# Redesigning a minibinder for ubiquitin-like small modifier protein 1

The target was ubiquitin-like small modifier protein 1 from *Methanoculleus*.

Target sequence: MQTTGEGGTITVRVRTFAMLRKALPAEEDLVLPAGSNLGDLLDQLTARCPGAADLIFAPEGGLRRYINILKNGRNIHFSGGLETPLEDGDTVAIFPPAGGG

Starting binder: GLNLNLDPKKPASFSWASKQGIEVFIDKEGDKYDIAILRGGYSEEETVSVTRNVTGSVRETAIELAKKMNISPKEVLDLIFNDQ

This is the structural model for those sequences.
Amino acid sequence: MQTTGEGGTITVRVRTFAMLRKALPAEEDLVLPAGSNLGDLLDQLTARCPGAADLIFAPEGGLRRYINILKNGRNIHFSGGLETPLEDGDTVAIFPPAGGG
Amino acid sequence: GLNLNLDPKKPASFSWASKQGIEVFIDKEGDKYDIAILRGGYSEEETVSVTRNVTGSVRETAIELAKKMNISPKEVLDLIFNDQ
Repeated sequence: MQTTGEGGTITVRVRTFAMLRKALPAEEDLVLPAGSNLGDLLDQLTARCPGAADLIFAPEGGLRRYINILKNGRNIHFSGGLETPLEDGDTVAIFPPAGGG
Repeated sequence: GLNLNLDPKKPASFSWASKQGIEVFIDKEGDKYDIAILRGGYSEEETVSVTRNVTGSVRETAIELAKKMNISPKEVLDLIFNDQ
């Protein structure tokens, strides 16, 4: 059965780097309800890959320190963090903490 | 520096951070690289440059990306190739 959300969905391209690629594809398209925010995207992404959740979220909730998440090339810090709105065709890039040292 | 003593059939991932907050990511799959350079932190000057499916020189691509971001190519190359 199709829900009202199918006609009102968005597709967001997710790109991952470095250690995240051990748990997630380098690139994939996710379908989300229209009106979804970054938190909704991350919840959907990590629900399929629990190992990715440990890399992205802090144990106390929220994003881990030193994670950089960019929507269309700009850090989501400037657009509302996890509440950053998403639109069809957006690209989200997730960078784990850099450097071995 | 970048250590290429890896199984050529296996993917490899590398990342570095400078004291100035420049972050470089290189992800290798076979003959191809994804290269990303970030100016980290929470300033409005934050920018990113990403090139995917690079089959040519990592060095030349890193220089091009650094220049696009107004970052010293030497700083980026030192992270990638002269890391001690």

All structures and binding outcomes here are computed predictions, and experiments might show something different.

## Step 1: S43A + N53S + T55L + G56P

With these four substitutions, the binder was predicted to bind more strongly than the starting design. Binder Ser43, on strand 4, had only grazed target Phe78. In a shifted pose, Ala43 rested against target Leu70 and formed a backbone hydrogen bond with target Gly73, while binder Gly41 paired with the backbone of target Asn75. Binder Phe25 and Tyr42 gained target Phe17 and Arg74 respectively, though binder Glu23 lost its hydrogen bond to target Asn68.

A small nonpolar side chain plausibly suited the leucine, but the other substitutions, despite having no steady contacts, may have contributed. All four were kept in the template, the best design so far, on which the next step was built.

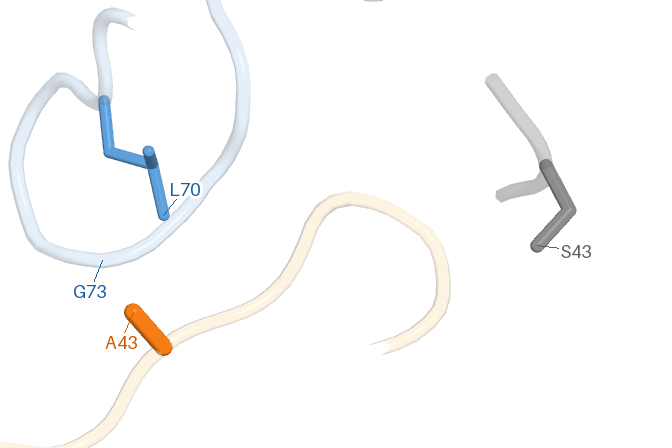
S43A near target Leu70 and Gly73, with the old binder overlaid on the new pose, the old side chain gray, the new one orange and target residues blue. Dashes in these pictures mark polar contacts in a single prediction; some don't hold up in repeat predictions, and the text doesn't count them.

## Step 2: A36Q + Y42F

Predicted binding strength for this variant was far lower than for the template. Binder Ala36 had sat against target Phe17 and Phe95, and binder Tyr42 against target Arg74. The variant had no reliable pose, leaving its contacts unknown. A longer, polar glutamine may have fitted poorly against two aromatic rings, though it was not tested alone.

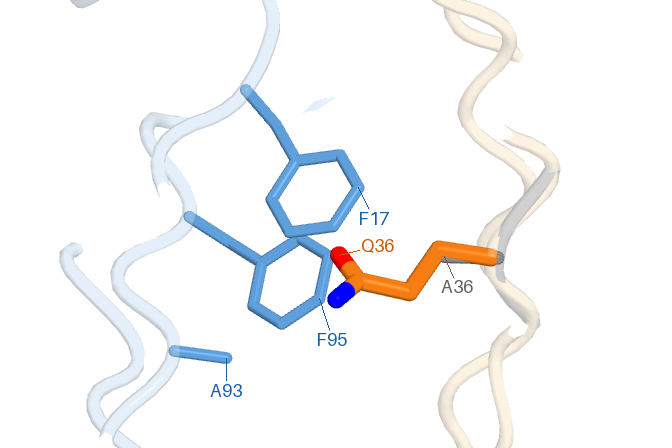
A36Q overlaid on the template's pose, beside target Phe17, Ala93 and Phe95.

## Step 3: S13T + S15P + D27E + G40K

The modelled complex was much looser than the template's, and its geometry was uncertain. Binder Ser15 had hydrogen-bonded to the backbone of target Gly99, and binder Asp27 to that of target Ala18. Binder Ser13 had also touched that alanine, while binder Gly40 skimmed target Phe78. Proline lacks serine's hydroxyl and tends to disrupt strands, making S15P one suspect among the four.

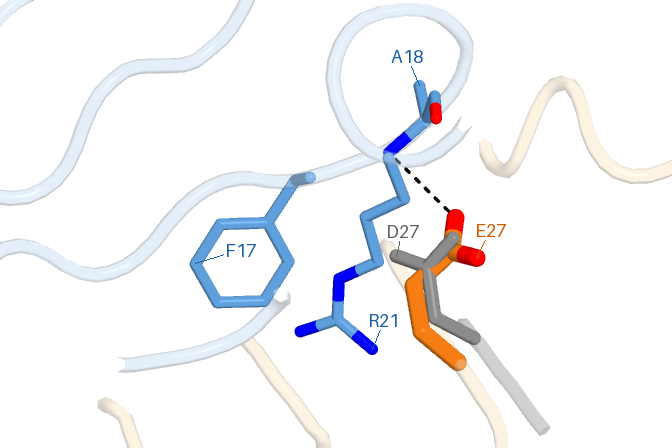
D27E with target Phe17, Ala18 and Arg21.

## Step 4: D27E + T47W

Given this pair, the binder was expected to bind less strongly. Binder Glu27 preserved the aspartate's contacts with target Phe17, Ala18 and Arg21. Binder Thr47 had brushed target Arg15, but the tryptophan found no lasting partner. The pose moved, costing contacts with target Pro96, Arg74 and Asn75. Added bulk at either site may have nudged the binder out of place.

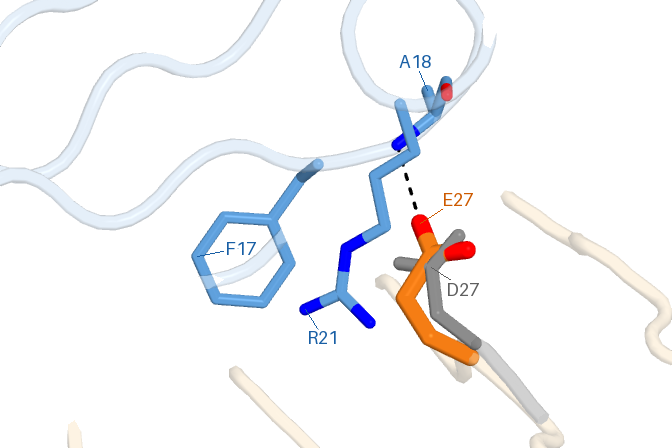
D27E beside target Phe17, Ala18 and Arg21.

## Step 5: E29R + E46L

Computed binding strength rose above the template's. Binder Glu29, on strand 2, had formed a salt bridge with target Arg21. Arg29 bridged to target Glu27 instead and leaned on target Ala26, although it also came near the positive charges of target Arg15 and Arg21. Binder position 46 had no steady contact before or after. The new charge pairing may have outweighed the repulsion, but the substitutions were not separated. Both entered the template.

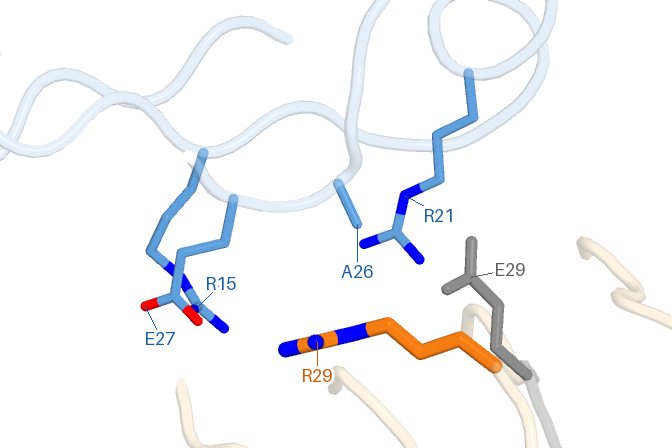
E29R among target Arg15, Arg21, Ala26 and Glu27.

## Step 6: E23D + F25Y + R29K + Y42F

The complex bearing these substitutions was predicted to be looser. Binder Lys29 kept a positive charge but none of the arginine's contacts, including the bridge to target Glu27. Binder Tyr25 retained most of the phenylalanine's packing and added hydrogen bonds to the backbones of target Pro96 and Ala98. Binder Asp23 and Phe42 still touched target Ala98 and Arg74 respectively. The lost bridge offered a plausible, unproven explanation.

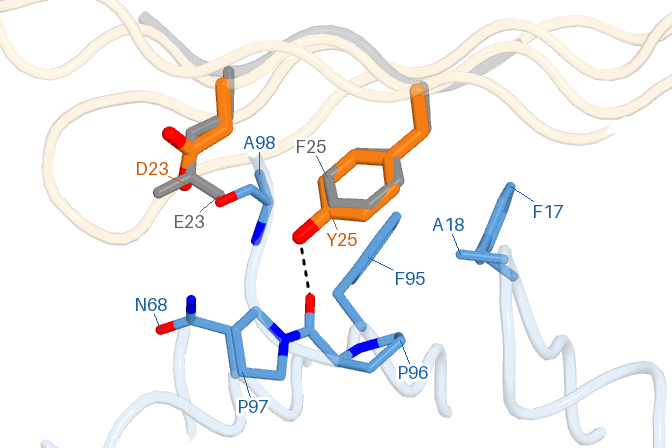
F25Y and E23D with target Phe17, Asn68, Phe95, Pro96 and Ala98.

## Step 7: Y42A + A43V

Edited this way, the binder was predicted to bind far less strongly. Shortening binder Tyr42 removed its packing against target Arg74. Next door, binder Val43 touched target Leu70, Gly73 and Phe95, but lacked the alanine's backbone hydrogen bond to Gly73. The extra nonpolar contact apparently could not make up for these losses along strand 4.

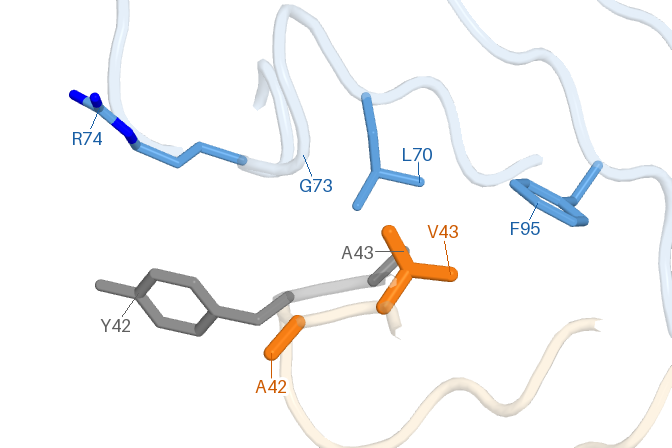
A43V and Y42A near target Leu70, Gly73, Arg74 and Phe95.

## Step 8: S13Y + W16L + A36Y + G40V

Modelled binding strength fell far below the template's, and no dependable pose emerged. Binder Trp16 and Gly40 had made only glancing contacts, and binder Ser13 had rested on target Ala18. Binder Ala36 had already reached target Phe17 and Phe95 with just a methyl side chain, so a tyrosine there may have crowded the interface.

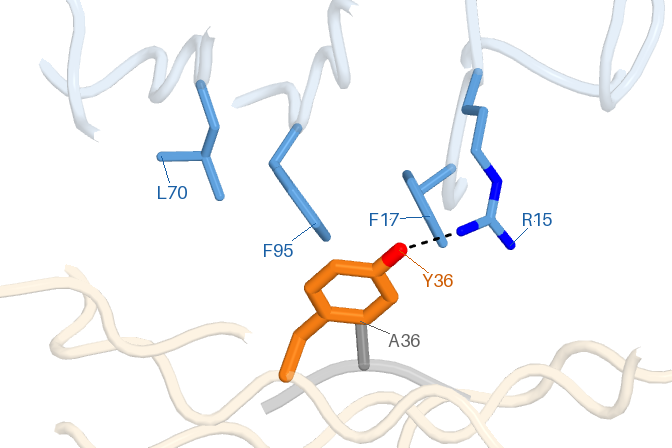
A36Y with target Arg15, Phe17, Leu70 and Phe95.

## Step 9: A17Q + F25D

The predicted complex was far looser, with no trustworthy arrangement of the partners. Binder Ala17 had been marginal, but binder Phe25, on strand 2, had spanned target Phe17, Ala18, Phe95, Pro96 and Ala98. Aspartate probably sacrificed much of that packing, and a charged group is costly to pull out of water onto a nonpolar surface.

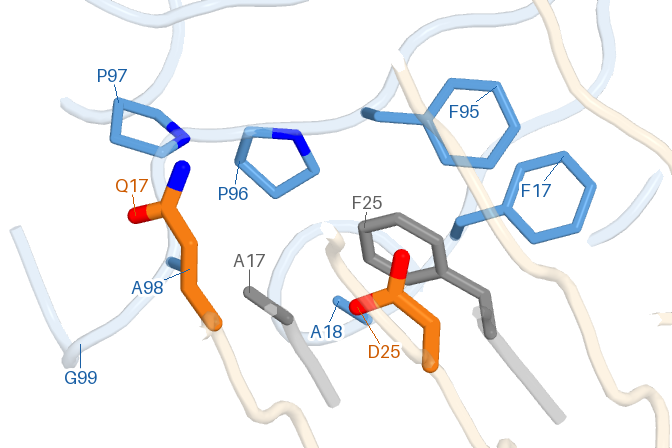
F25D and A17Q near target Phe17, Ala18 and Phe95 through Gly99.

## Step 10: F25Y + R29H + D34R + A36F

With these changes, the binder was expected to bind much more weakly, and it could not be placed reliably. Binder Asp34, on strand 3, had formed salt bridges with target Arg15 and Arg21, so arginine there would likely turn attraction into repulsion. The variant also removed binder Arg29 and enlarged two side chains facing the target's phenylalanines, leaving several possible causes.

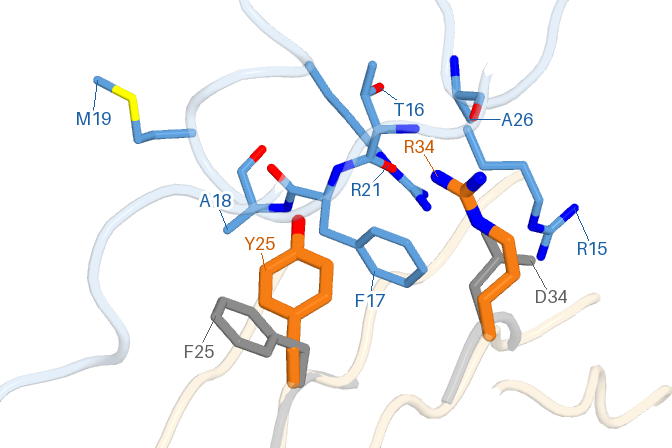
F25Y and D34R overlaid on the template's pose, near target Arg15, Phe17, Ala18 and Arg21.

## Step 11: F25Y + D27S + D34N + L38I

Binding strength was computed to be far lower, and the pose was unresolved. Binder Asp27 and Asp34 had both contacted target Arg21, and their replacements removed two negative charges from beside that basic patch. This may have mattered, though reshaping binder Phe25 and Leu38, both neighbours of target Phe95, could also have hurt.

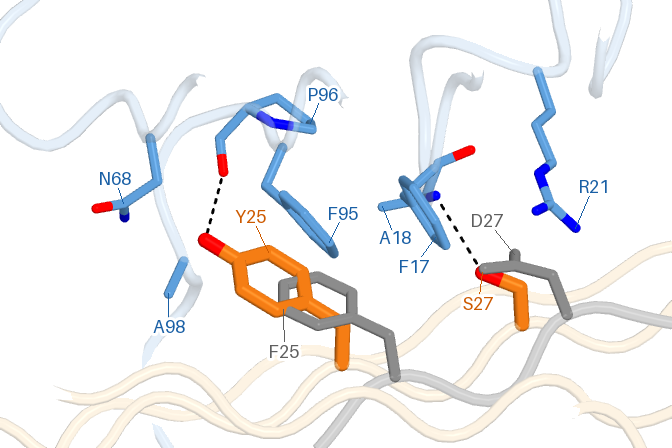
F25Y and D27S with target Phe17, Ala18, Arg21 and Phe95.

## Step 12: S13M + A36F

This complex was modelled as much looser than the template's, without a convincing pose. Both substitutions enlarged small binder residues: Ser13 beside target Ala18, and Ala36 against target Phe17 and Phe95. Phenylalanine matches those rings chemically, so any trouble at position 36 more likely came from size than from polarity.

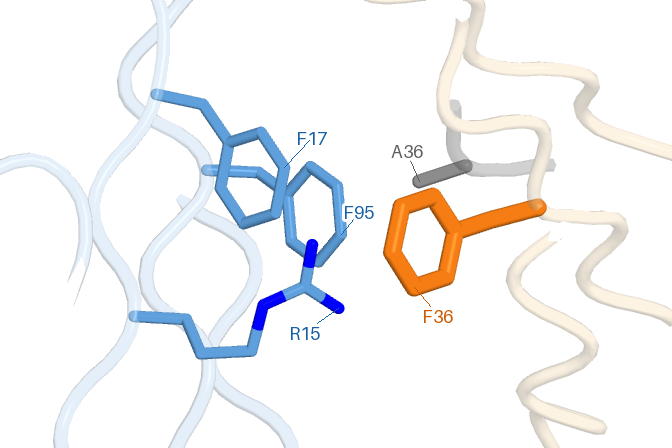
A36F beside target Arg15, Phe17 and Phe95.

## Step 13: R39Y + E45I

Carrying this pair, the binder was predicted to bind more strongly. Binder Glu45, on strand 4, had touched target Phe17 and formed a salt bridge with target Arg15. Ile45 kept only the Phe17 contact, perhaps giving the ring a more suitable, nonpolar neighbour. Binder position 39 had no steady contact in either form, although an indirect contribution remained possible.

Elsewhere, binder Leu38 gained target Leu70, and the backbone of binder Gly41 hydrogen-bonded to target Arg74. Binder Ser13 and Arg29 lost their packing against target Ala18 and Ala26 respectively. Both substitutions joined the template.

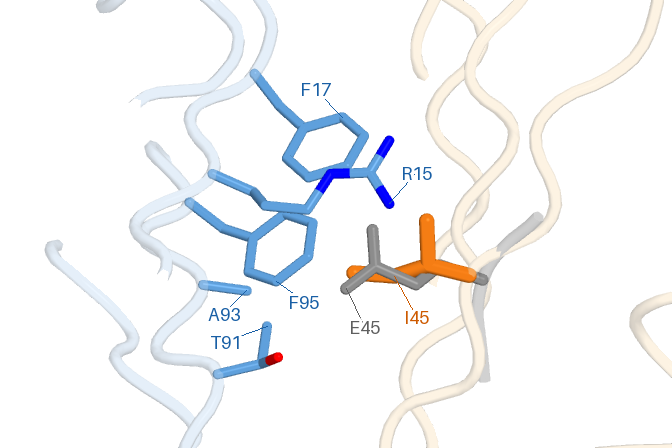
E45I with target Arg15, Phe17, Thr91, Ala93 and Phe95.

## Step 14: A17E + L38E

Predicted binding strength was far below that of the updated template. Binder Leu38, on strand 3, had lain against target Leu70 and Phe95, whereas Glu38 held only Leu70. The hydrogen bond from binder Gly41 to target Arg74 also disappeared. Since binder position 17 stayed peripheral, a charge on the nonpolar patch seemed the likelier problem.

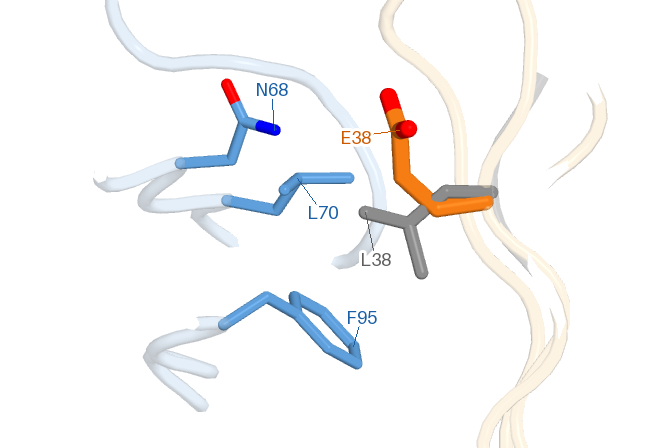
L38E near target Asn68, Leu70 and Phe95.

## Step 15: F25E + A36P

The computed complex was far looser, and its contacts could not be established. Binder Phe25 and Ala36 had both covered target Phe17 and Phe95. Glutamate replaced a broad aromatic surface with a charge, while proline may have distorted strand 3. Either could have accounted for the loss.

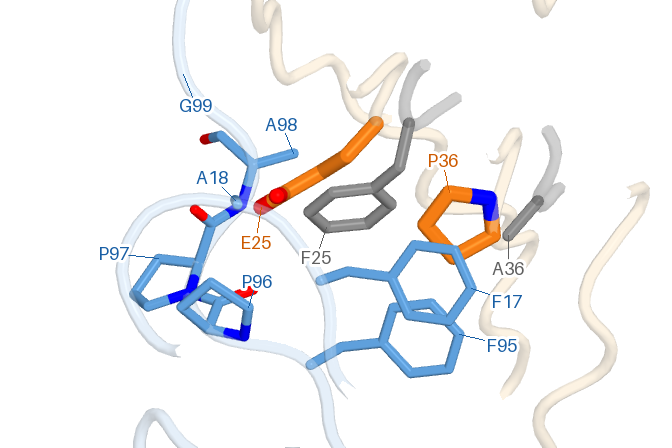
F25E and A36P overlaid on the template's pose, with target Phe17, Ala18, Phe95 and Ala98.

## Step 16: F14L + E23A + A36P + A43G

After these substitutions, the binder was expected to bind far less strongly, and its placement was uncertain. Binder Phe14 had scarcely reached target Gly101, but binder Glu23 and Ala43 had packed against target Ala98 and Leu70 respectively. Trimming them may have compounded the effect of a strand-disrupting proline opposite the target's phenylalanines.

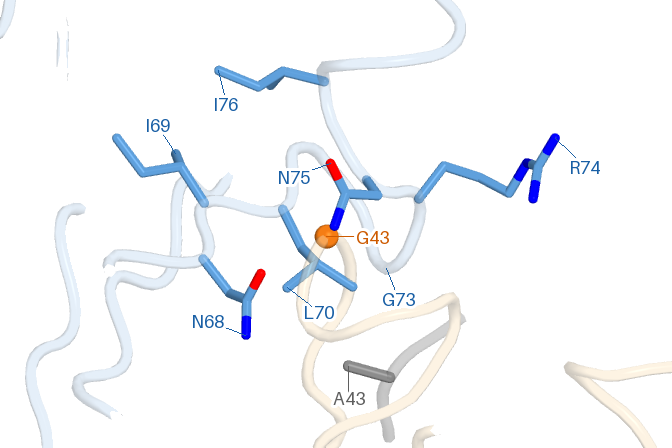
A43G overlaid on the template's pose, near target Leu70, Gly73, Arg74 and Asn75.

## Step 17: D34G + Y42H

Modelled binding strength was much lower for this variant. Binder Gly34 lost both salt bridges to target Arg15 and Arg21 and merely grazed target Phe17. Binder His42 still lay against target Arg74, but hydrogen bonds from the binder backbone to target Arg74 and Gly99 vanished. New hydrogen bonds elsewhere did not appear to compensate. The missing bridges were the most direct explanation, though not an isolated one.

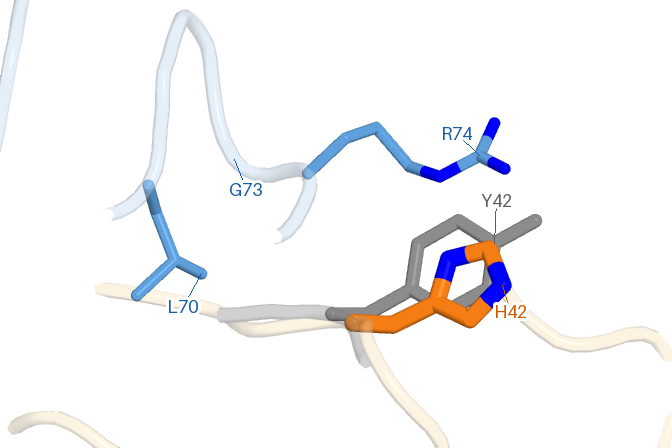
Y42H with target Leu70, Gly73 and Arg74.

## Step 18: E23Y + F25L

The resulting complex was predicted to be far looser. Binder Leu25 still reached target Phe17 and Phe95, but no longer Ala18, Pro96 or Ala98. Binder Tyr23 also lost the glutamate's contact with target Ala98, and binder Ser15 and Trp16 lost their hydrogen bonds to target Gly99. The original pair seemed to help hold the target's C-terminal tail against strand 1.

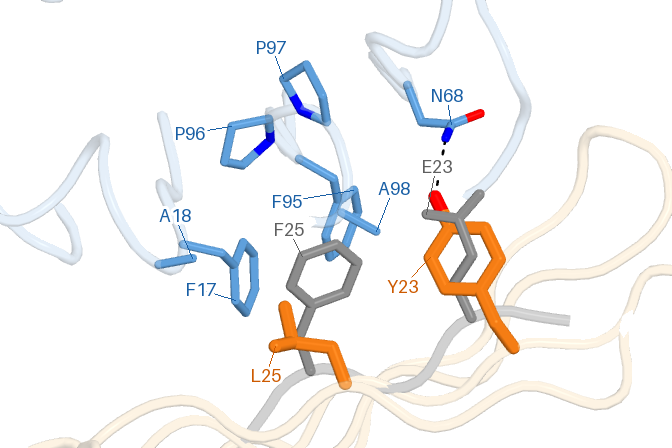
F25L and E23Y near target Phe17, Ala18, Phe95, Pro96 and Ala98.

## Step 19: F14N + Y42F

With these two substitutions, the binder was predicted to bind less strongly. Binder Asn14 gave up a faint contact with target Gly101, while binder Phe42 stayed against target Arg74. Two hydrogen bonds were lost, from binder Trp16 to target Gly99 and from binder Gly41 to target Arg74. Both involved the binder's backbone, suggesting an indirect effect of one or both substitutions.

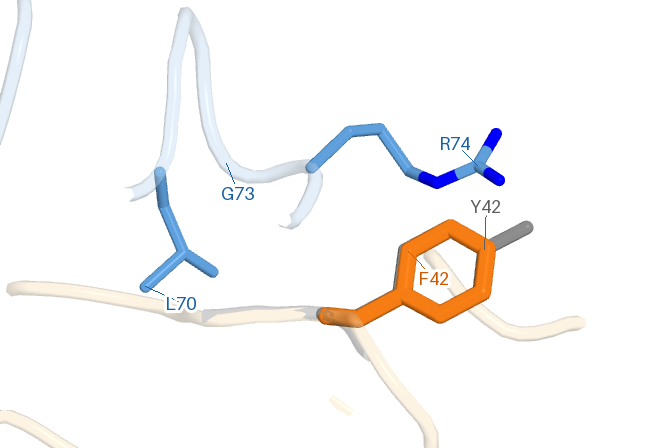
Y42F beside target Leu70, Gly73 and Arg74.

## The final design

The best design was the template from step 13, carrying E29R + R39Y + S43A + E45I + E46L + N53S + T55L + G56P. It was predicted to bind far more strongly than the starting binder, with a confidently modelled interface.

Final binder: GLNLNLDPKKPASFSWASKQGIEVFIDKRGDKYDIAILYGGYAEILTVSVTRSVLPSVRETAIELAKKMNISPKEVLDLIFNDQ

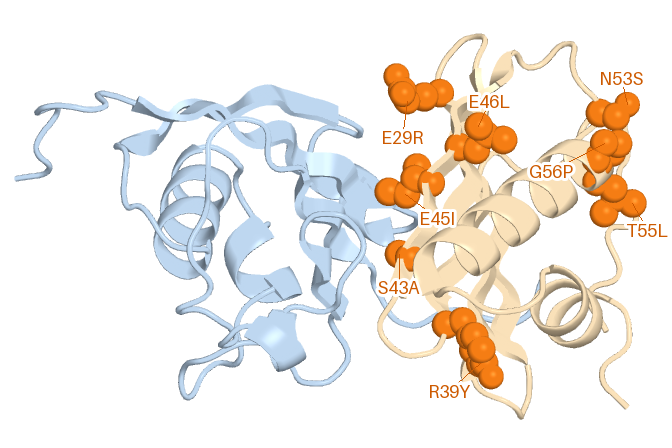
The final complex, with the target pale blue, the binder pale orange and side chains that differ from the start as orange spheres.

## What this target wants from a binder

The predictions favored a closely fitted nonpolar surface over target Phe17, Leu70 and Phe95. On the binder, that meant a broad aromatic ring at Phe25, small side chains at Ala36 and Ala43, and aliphatic ones at Leu38 and Ile45.

Beside that patch, they favored complementary charges: binder Asp34 bridging target Arg15 and Arg21, and binder Arg29 reaching target Glu27. Hydrogen bonds lined the edges, joining binder Asp27 to target Ala18, binder Thr47 to target Arg15, binder Ser15 and Trp16 to target Gly99, and binder Gly41 and Ala43 to the target's Gly73–Asn75 loop. Binder Tyr42 and Glu23 added packing against target Arg74 and Ala98 respectively.

Designs were predicted to fare worse with bulk or proline at binder position 36, acidic residues at 25 or 38, or no negative charge at 34. Even conservative swaps at 25, 27, 29 and 42 appeared only in variants with weaker predicted binding. Because every step combined substitutions, these preferences remain inferences from the overall pattern.